The target was TsaE, a tRNA threonylcarbamoyladenosine biosynthesis protein from Flavobacteriales: MEIVIGELSELKAKVTQIIKELPQGLIVVDGAMGAGKTTLIAEICRQLDVTDEPMSPTYPIINEYYSSSYGSIYHIDCYRLESEAEAQNIGMEDYLYSGSYCFVEWADNIKKLLPDNYVRVIVQARENIRIITIDK

The starting binder was a nanobody: QVQLVESGGGLVQVGGSLRLSCVVSGSISRRHSMGWYRQAPGKRREMVADILPRGRLQYAGSVKGRFTISRDNAKKTSYLQMNNVKPEDTGVYYCRLYSRGNYWGQGTQVTVSS

All structures and binding effects here were predicted; none were measured. Residues are numbered sequentially along each chain, not by an antibody scheme.

The site spanned the target's helical residues E93, D94 and Y97 and loop residues including S98, G99, D116 and N117. The nanobody's CDR1 lay against target E93, Y97 and S98, CDR2 covered D94, and CDR3 reached from Q24 to D116. The framework added further contacts. This design was the first baseline.

## Round 1: H32I and G101L

Binder H32 in CDR1 grazed target Y97, and G101 in CDR3 grazed target N117. With both made hydrophobic, binding was likely to be far poorer. The variant could not be placed reliably, so contacts offered no explanation. The baseline stood.

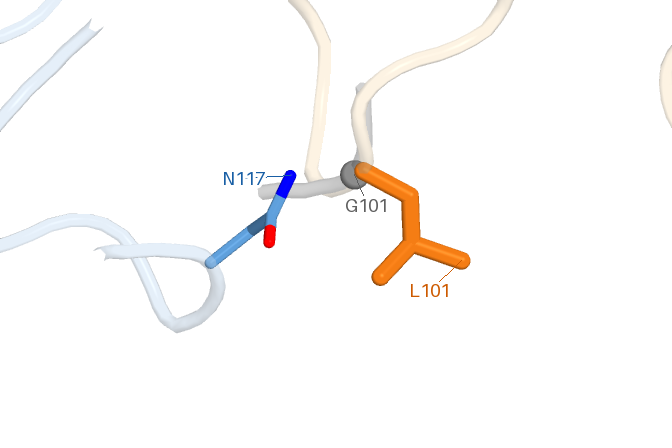
G101L overlaid on the baseline pose near target N117, with the old residue gray, the new one orange and the target blue. The close-ups each come from a single predicted structure, whose polar contacts are dashed; the discussion ignores those that don't recur across predictions.

## Round 2: S99G and N102D

In CDR3, S99 lightly touched target Y97 and P115, and N102 brushed target N117. A quick pass on this pair predicted much weaker binding, and neither substitution was kept. No dependable pose emerged. The added negative charge may have suited this acidic site poorly, but it was not tested alone.

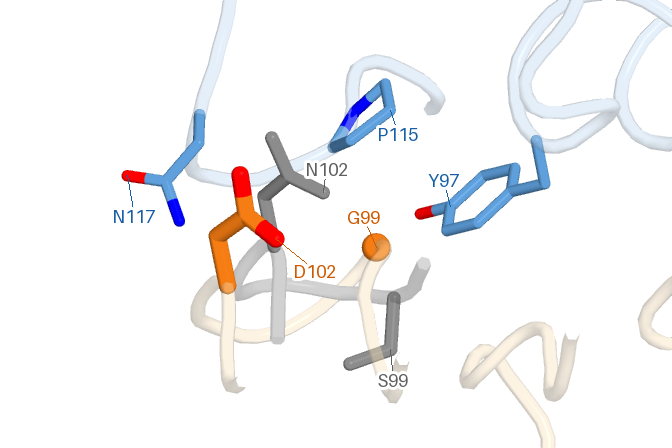
S99G and N102D with target Y97, P115 and N117.

## Round 3: S33L and Y98Q

Binder S33 in CDR1 hydrogen-bonded to the backbone of target Y97 and S98. Binder Y98 in CDR3 rested against target G25, Y97 and G99 and bonded to the L26 backbone. The predicted consequence of replacing both was weaker binding, so the baseline stayed. The pose was uncertain, though leucine's lack of a hydroxyl was one plausible cause.

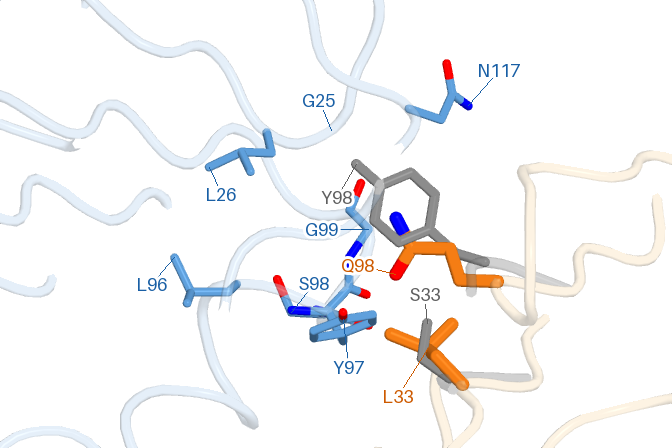
S33L and Y98Q overlaid on the baseline pose, near target G25, L26, Y97, S98 and G99.

## Round 4: S33D

Here only binder S33, the partner of the target's Y97 and S98 backbone, changed. With aspartate there, binding was expected to be far poorer, and serine stayed. No reliable pose was found. A charged aspartate cannot donate a hydrogen bond as serine does, and probably sat badly beside backbone carbonyls.

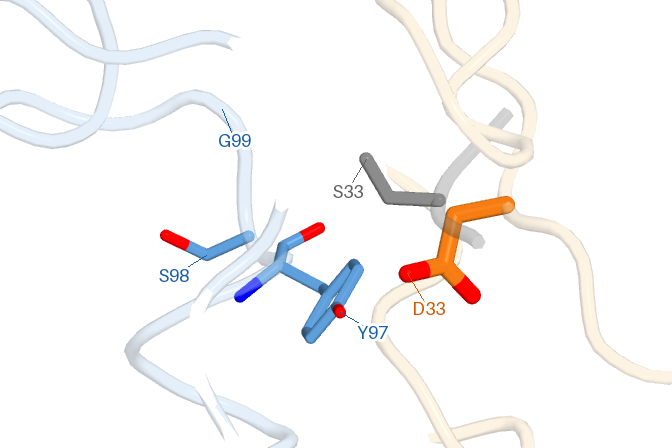
S33D overlaid on the baseline pose, with target Y97, S98 and G99.

## Round 5: R31I and R96M

R31 in CDR1 formed a salt bridge with target E93 and leaned on Y97. R96 in CDR3 hydrogen-bonded to the backbone of target Q24 and G99. In the prediction, this pair seemed to hurt binding badly, and it was dropped. The binding geometry was unresolved. Neither hydrophobic replacement could supply those polar interactions, so either might have been responsible.

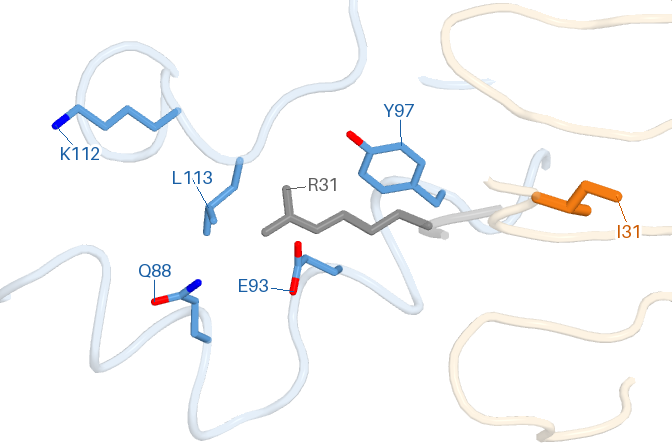
R31I overlaid on the baseline pose, near target E93, Y97, K112 and L113.

## Round 6: Y98L and G101S

Binder Y98 lay against target G25, Y97 and G99 and bonded to the L26 backbone, while binder G101 hardly reached target N117. The computed effect of these substitutions was improved binding, and both entered the baseline.

The pose shifted. Binder L98 packed against target Y97, and S101 hydrogen-bonded to target N117. Binder R31 gained a bond to the target's K112 backbone and contact with L113. Binder S33 traded its contacts with target S98 for packing against Y97, and framework R44 lost its bond to target Y101. The smaller leucine may have let the loops settle around Y97, although its contribution could not be separated from the serine's.

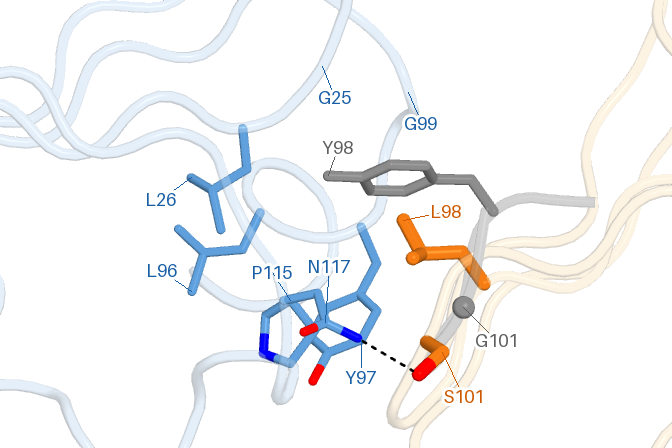
Y98L and G101S with target G25, L26, Y97, G99 and N117.

## Round 7: R54L and R100S

In the new baseline, R54 in CDR2 bonded to the target's Q88 backbone, lay along G91, E93 and D94, and bonded through its own backbone to D94. R100 in CDR3 rested on target D116, their backbones hydrogen-bonded. With both replaced, binding was likely to be much poorer, and the baseline held.

Binder L54 kept the G91 and D94 contacts but lost Q88 and E93. Binder S100 still touched D116, but its backbone bonded to target N117 instead. Removing positive charge near acidic residues may have mattered at either position.

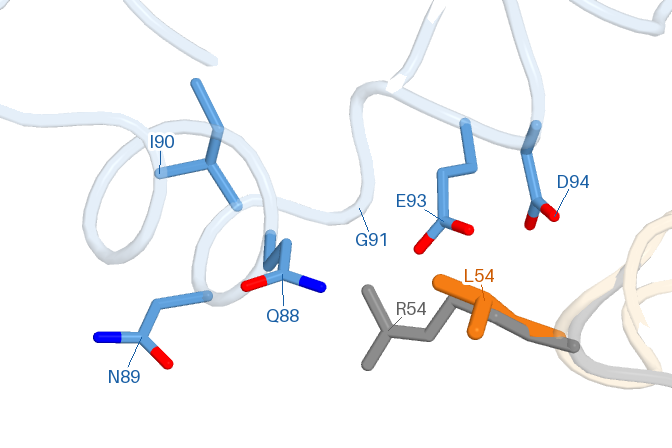
R54L with target Q88, G91, E93 and D94.

## Round 8: P53W and R100D

P53 in CDR2 nestled against target E93, D94 and Y97, while binder R100 met target D116. A quick look predicted a large loss of binding, and the pair was discarded. No trustworthy pose remained. Tryptophan may have crowded the helix, and aspartate may have repelled D116.

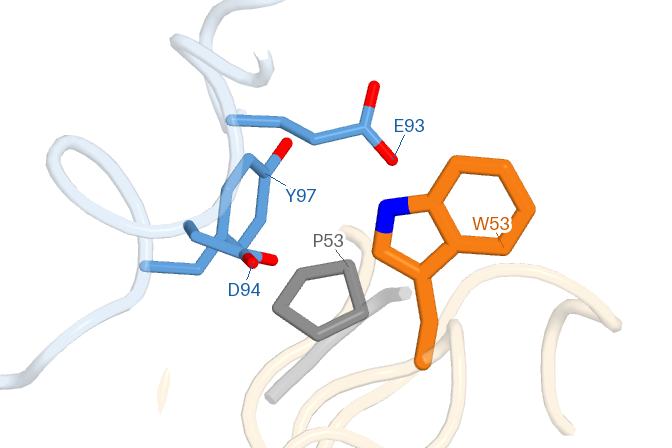
P53W overlaid on the baseline pose, with target E93, D94 and Y97.

## Round 9: P53H and S101N

Binder P53 sat against that same helix, and S101 hydrogen-bonded to target N117. For this pair, modelled binding worsened sharply, leaving the baseline unchanged. The variant had no clear placement. Both replacements were larger, so a poor fit was possible at either position.

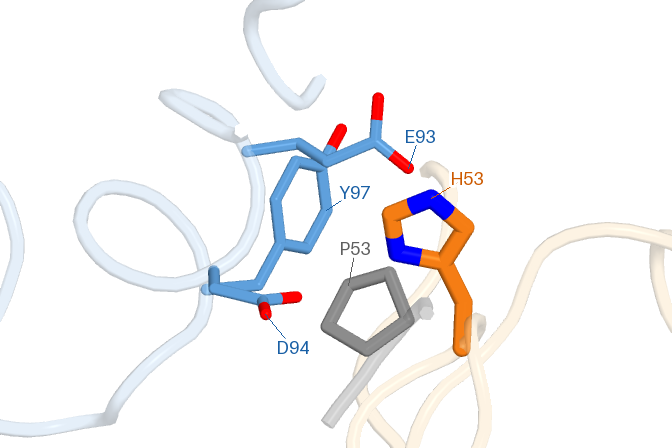
P53H overlaid on the baseline pose, with target E93, D94 and Y97.

## Round 10: R54K and R100K

These substitutions preserved charge where binder R54 met target Q88, G91, E93 and D94, and where R100 met target D116. With lysine at both positions, binding was expected to be far poorer, and neither was adopted.

Binder K54 lost the Q88 bond but formed a salt bridge with target E93, while K100 retained the D116 contacts. Binder R31 also lost its bond to the target's K112 backbone. These modest changes did not fully explain the drop, but suggested that charge alone was insufficient.

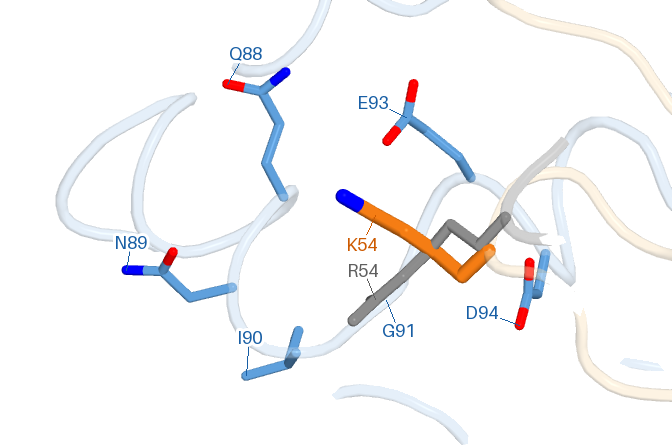
R54K with target Q88, G91, E93 and D94.

## Round 11: S33G and S101N

Binder S33 touched target Y97 and bonded to its backbone, while S101 bonded to target N117. Replacing these serines seemed to hurt predicted binding severely, so both stayed. The pose could not be trusted. Glycine's missing hydroxyl was a plausible cause, though S101N might also have contributed.

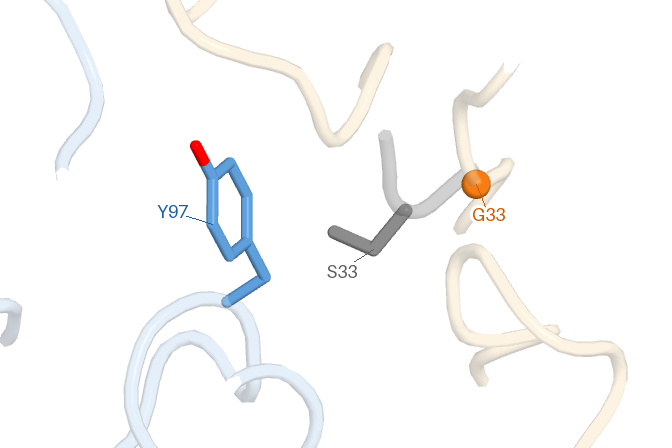
S33G overlaid on the baseline pose beside target Y97.

## Round 12: P53K

Binder P53, which contacted target E93, D94 and Y97, was now changed alone. The computed consequence was much weaker binding, and proline was retained. Despite the acidic neighbours, lysine yielded no convincing pose. Proline's compact ring and its restraint on the loop probably mattered more than complementary charge, consistent with the tryptophan and histidine variants.

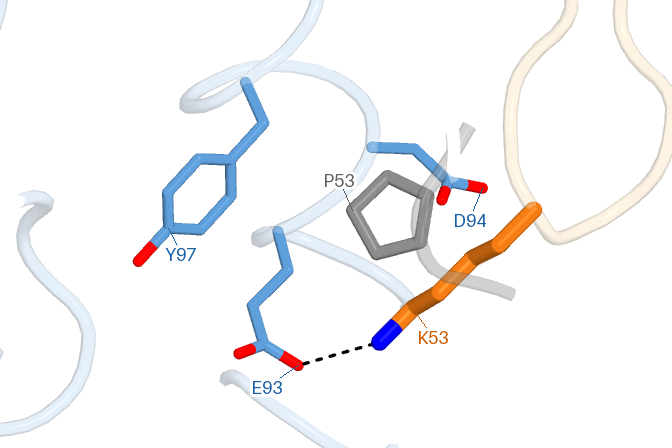
P53K with target E93, D94 and Y97.

## Round 13: R100Q and S101A

Binder R100 lay against target D116 and bonded to its backbone, and S101 bonded to target N117. If both were replaced, binding was likely to be far poorer, so the baseline stood.

Binder Q100 kept the backbone bond but lost the packing, and A101 only skimmed N117. Backbone bonding alone apparently could not make up for the lost side-chain contacts with this target loop.

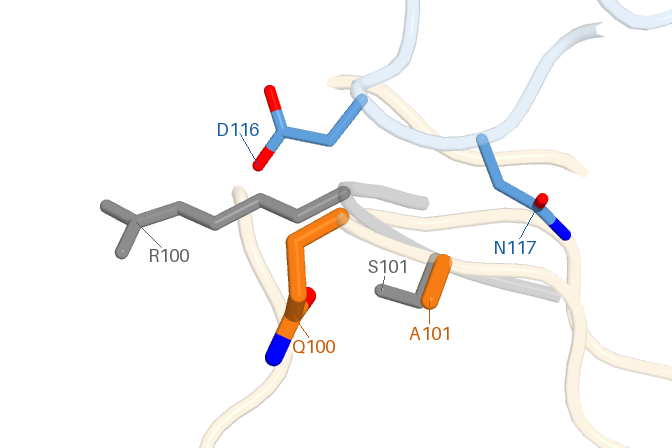
R100Q and S101A with target D116 and N117.

## Round 14: S33F and L98Y

Binder S33 and L98 both pressed against target Y97, with the serine also bonding to its backbone. A quick pass predicted that this pair would greatly weaken binding, and it was set aside. There was no reliable pose. Since the starting design had accommodated tyrosine at 98, bulky phenylalanine at 33 was a reasonable suspect, though the reversion could also have cost something.

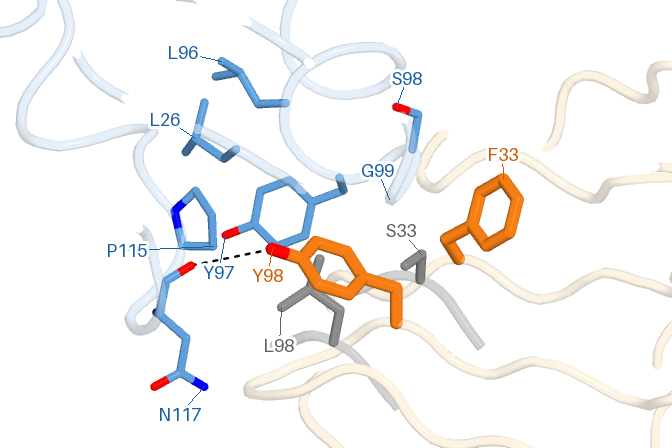
S33F and L98Y with target L26, Y97, S98 and G99.

## Round 15: L52I and R100Y

L52 in CDR2 touched target D94, and binder R100 held its packing and backbone bond with target D116. Under these substitutions, computed binding worsened greatly, and neither was carried forward. With the placement uncertain, the effect of isoleucine's different branching could not be distinguished from that of losing arginine.

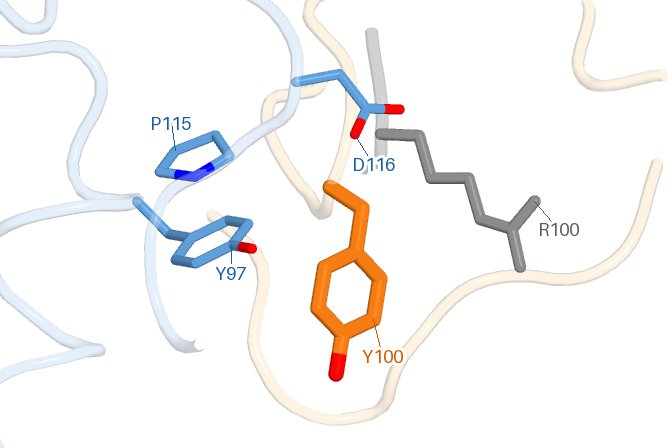
R100Y overlaid on the baseline pose is shown with target Y97, P115 and D116.

## Round 16: R54S

Binder R54 stretched along target G91, E93 and D94 and bonded to the Q88 backbone. With serine there, binding was likely to be better, and R54S joined the baseline.

S54 kept the backbone bond to target D94 and added a side-chain hydrogen bond to it, while giving up arginine's other contacts. A short, local bond may have been worth more than the reach of a flexible chain. Arginine was thus dispensable here, which cast suspicion on position 100 in rounds 7 and 10, without clearing leucine or lysine at 54.

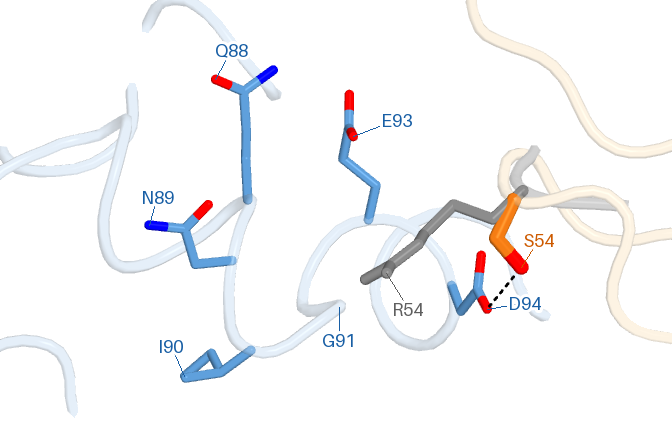
R54S with target Q88, G91, E93 and D94.

## Round 17: R56K and S99G

R56 in CDR2 now formed a salt bridge with target D94, while binder S99 brushed target Y97 and P115. This pair seemed to help predicted binding, and both substitutions were kept.

Binder K56 only grazed D94, and binder G99 remained in faint contact with Y97 and P115, so the contacts did not explain the gain. S99G had also appeared in round 2, with another partner and baseline, a reminder that a pair's outcome need not belong to each member.

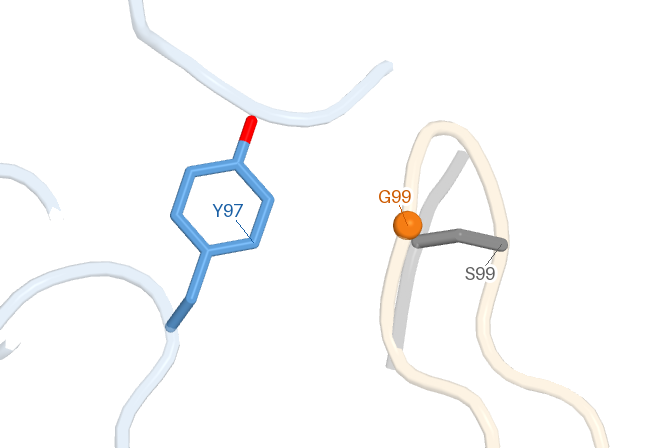
S99G with target Y97.

## The final design

The best design carried R54S, R56K, Y98L, S99G and G101S: QVQLVESGGGLVQVGGSLRLSCVVSGSISRRHSMGWYRQAPGKRREMVADILPSGKLQYAGSVKGRFTISRDNAKKTSYLQMNNVKPEDTGVYYCRLLGRSNYWGQGTQVTVSS

It was predicted to bind far better than the start, with a confidently modelled interface.

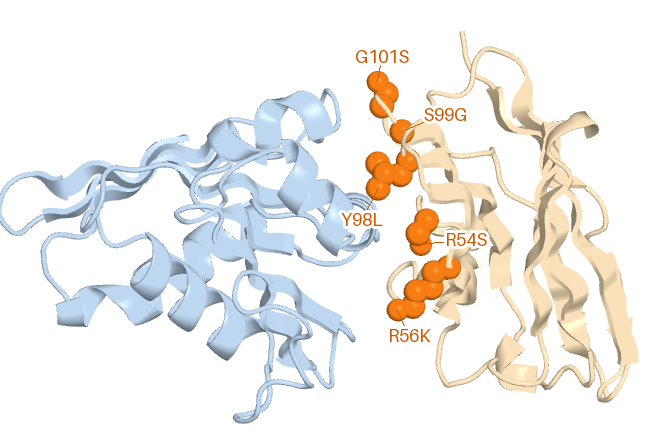
The final complex, with the target pale blue, the binder pale orange and side chains that differ from the start as orange spheres.

The predictions favored a binder fitted closely around target E93, D94 and Y97. Binder R31 supplied a long, positive side chain that paired with E93 and reached Y97, K112 and L113. Compact P53 sat against the helix, while L52 and a small hydrogen-bonding serine at 54 engaged D94. Target Y97 was met by serine at 33 and leucine at 98, the latter introduced together with S101. Beyond the helix, binder R100 ended with packing, a backbone bond and a salt bridge to target D116, and framework R44 contacted target S69 and Y70.

The predictions most directly disfavored aspartate at binder position 33 and lysine at 53. Paired substitutions also argued against bulk at either position, glycine at 33, asparagine or alanine at 101, and making R31 and R96 hydrophobic together. Every variant that replaced R100, even with lysine, was predicted to bind far worse, so arginine remained the favored choice there, although it was never changed alone.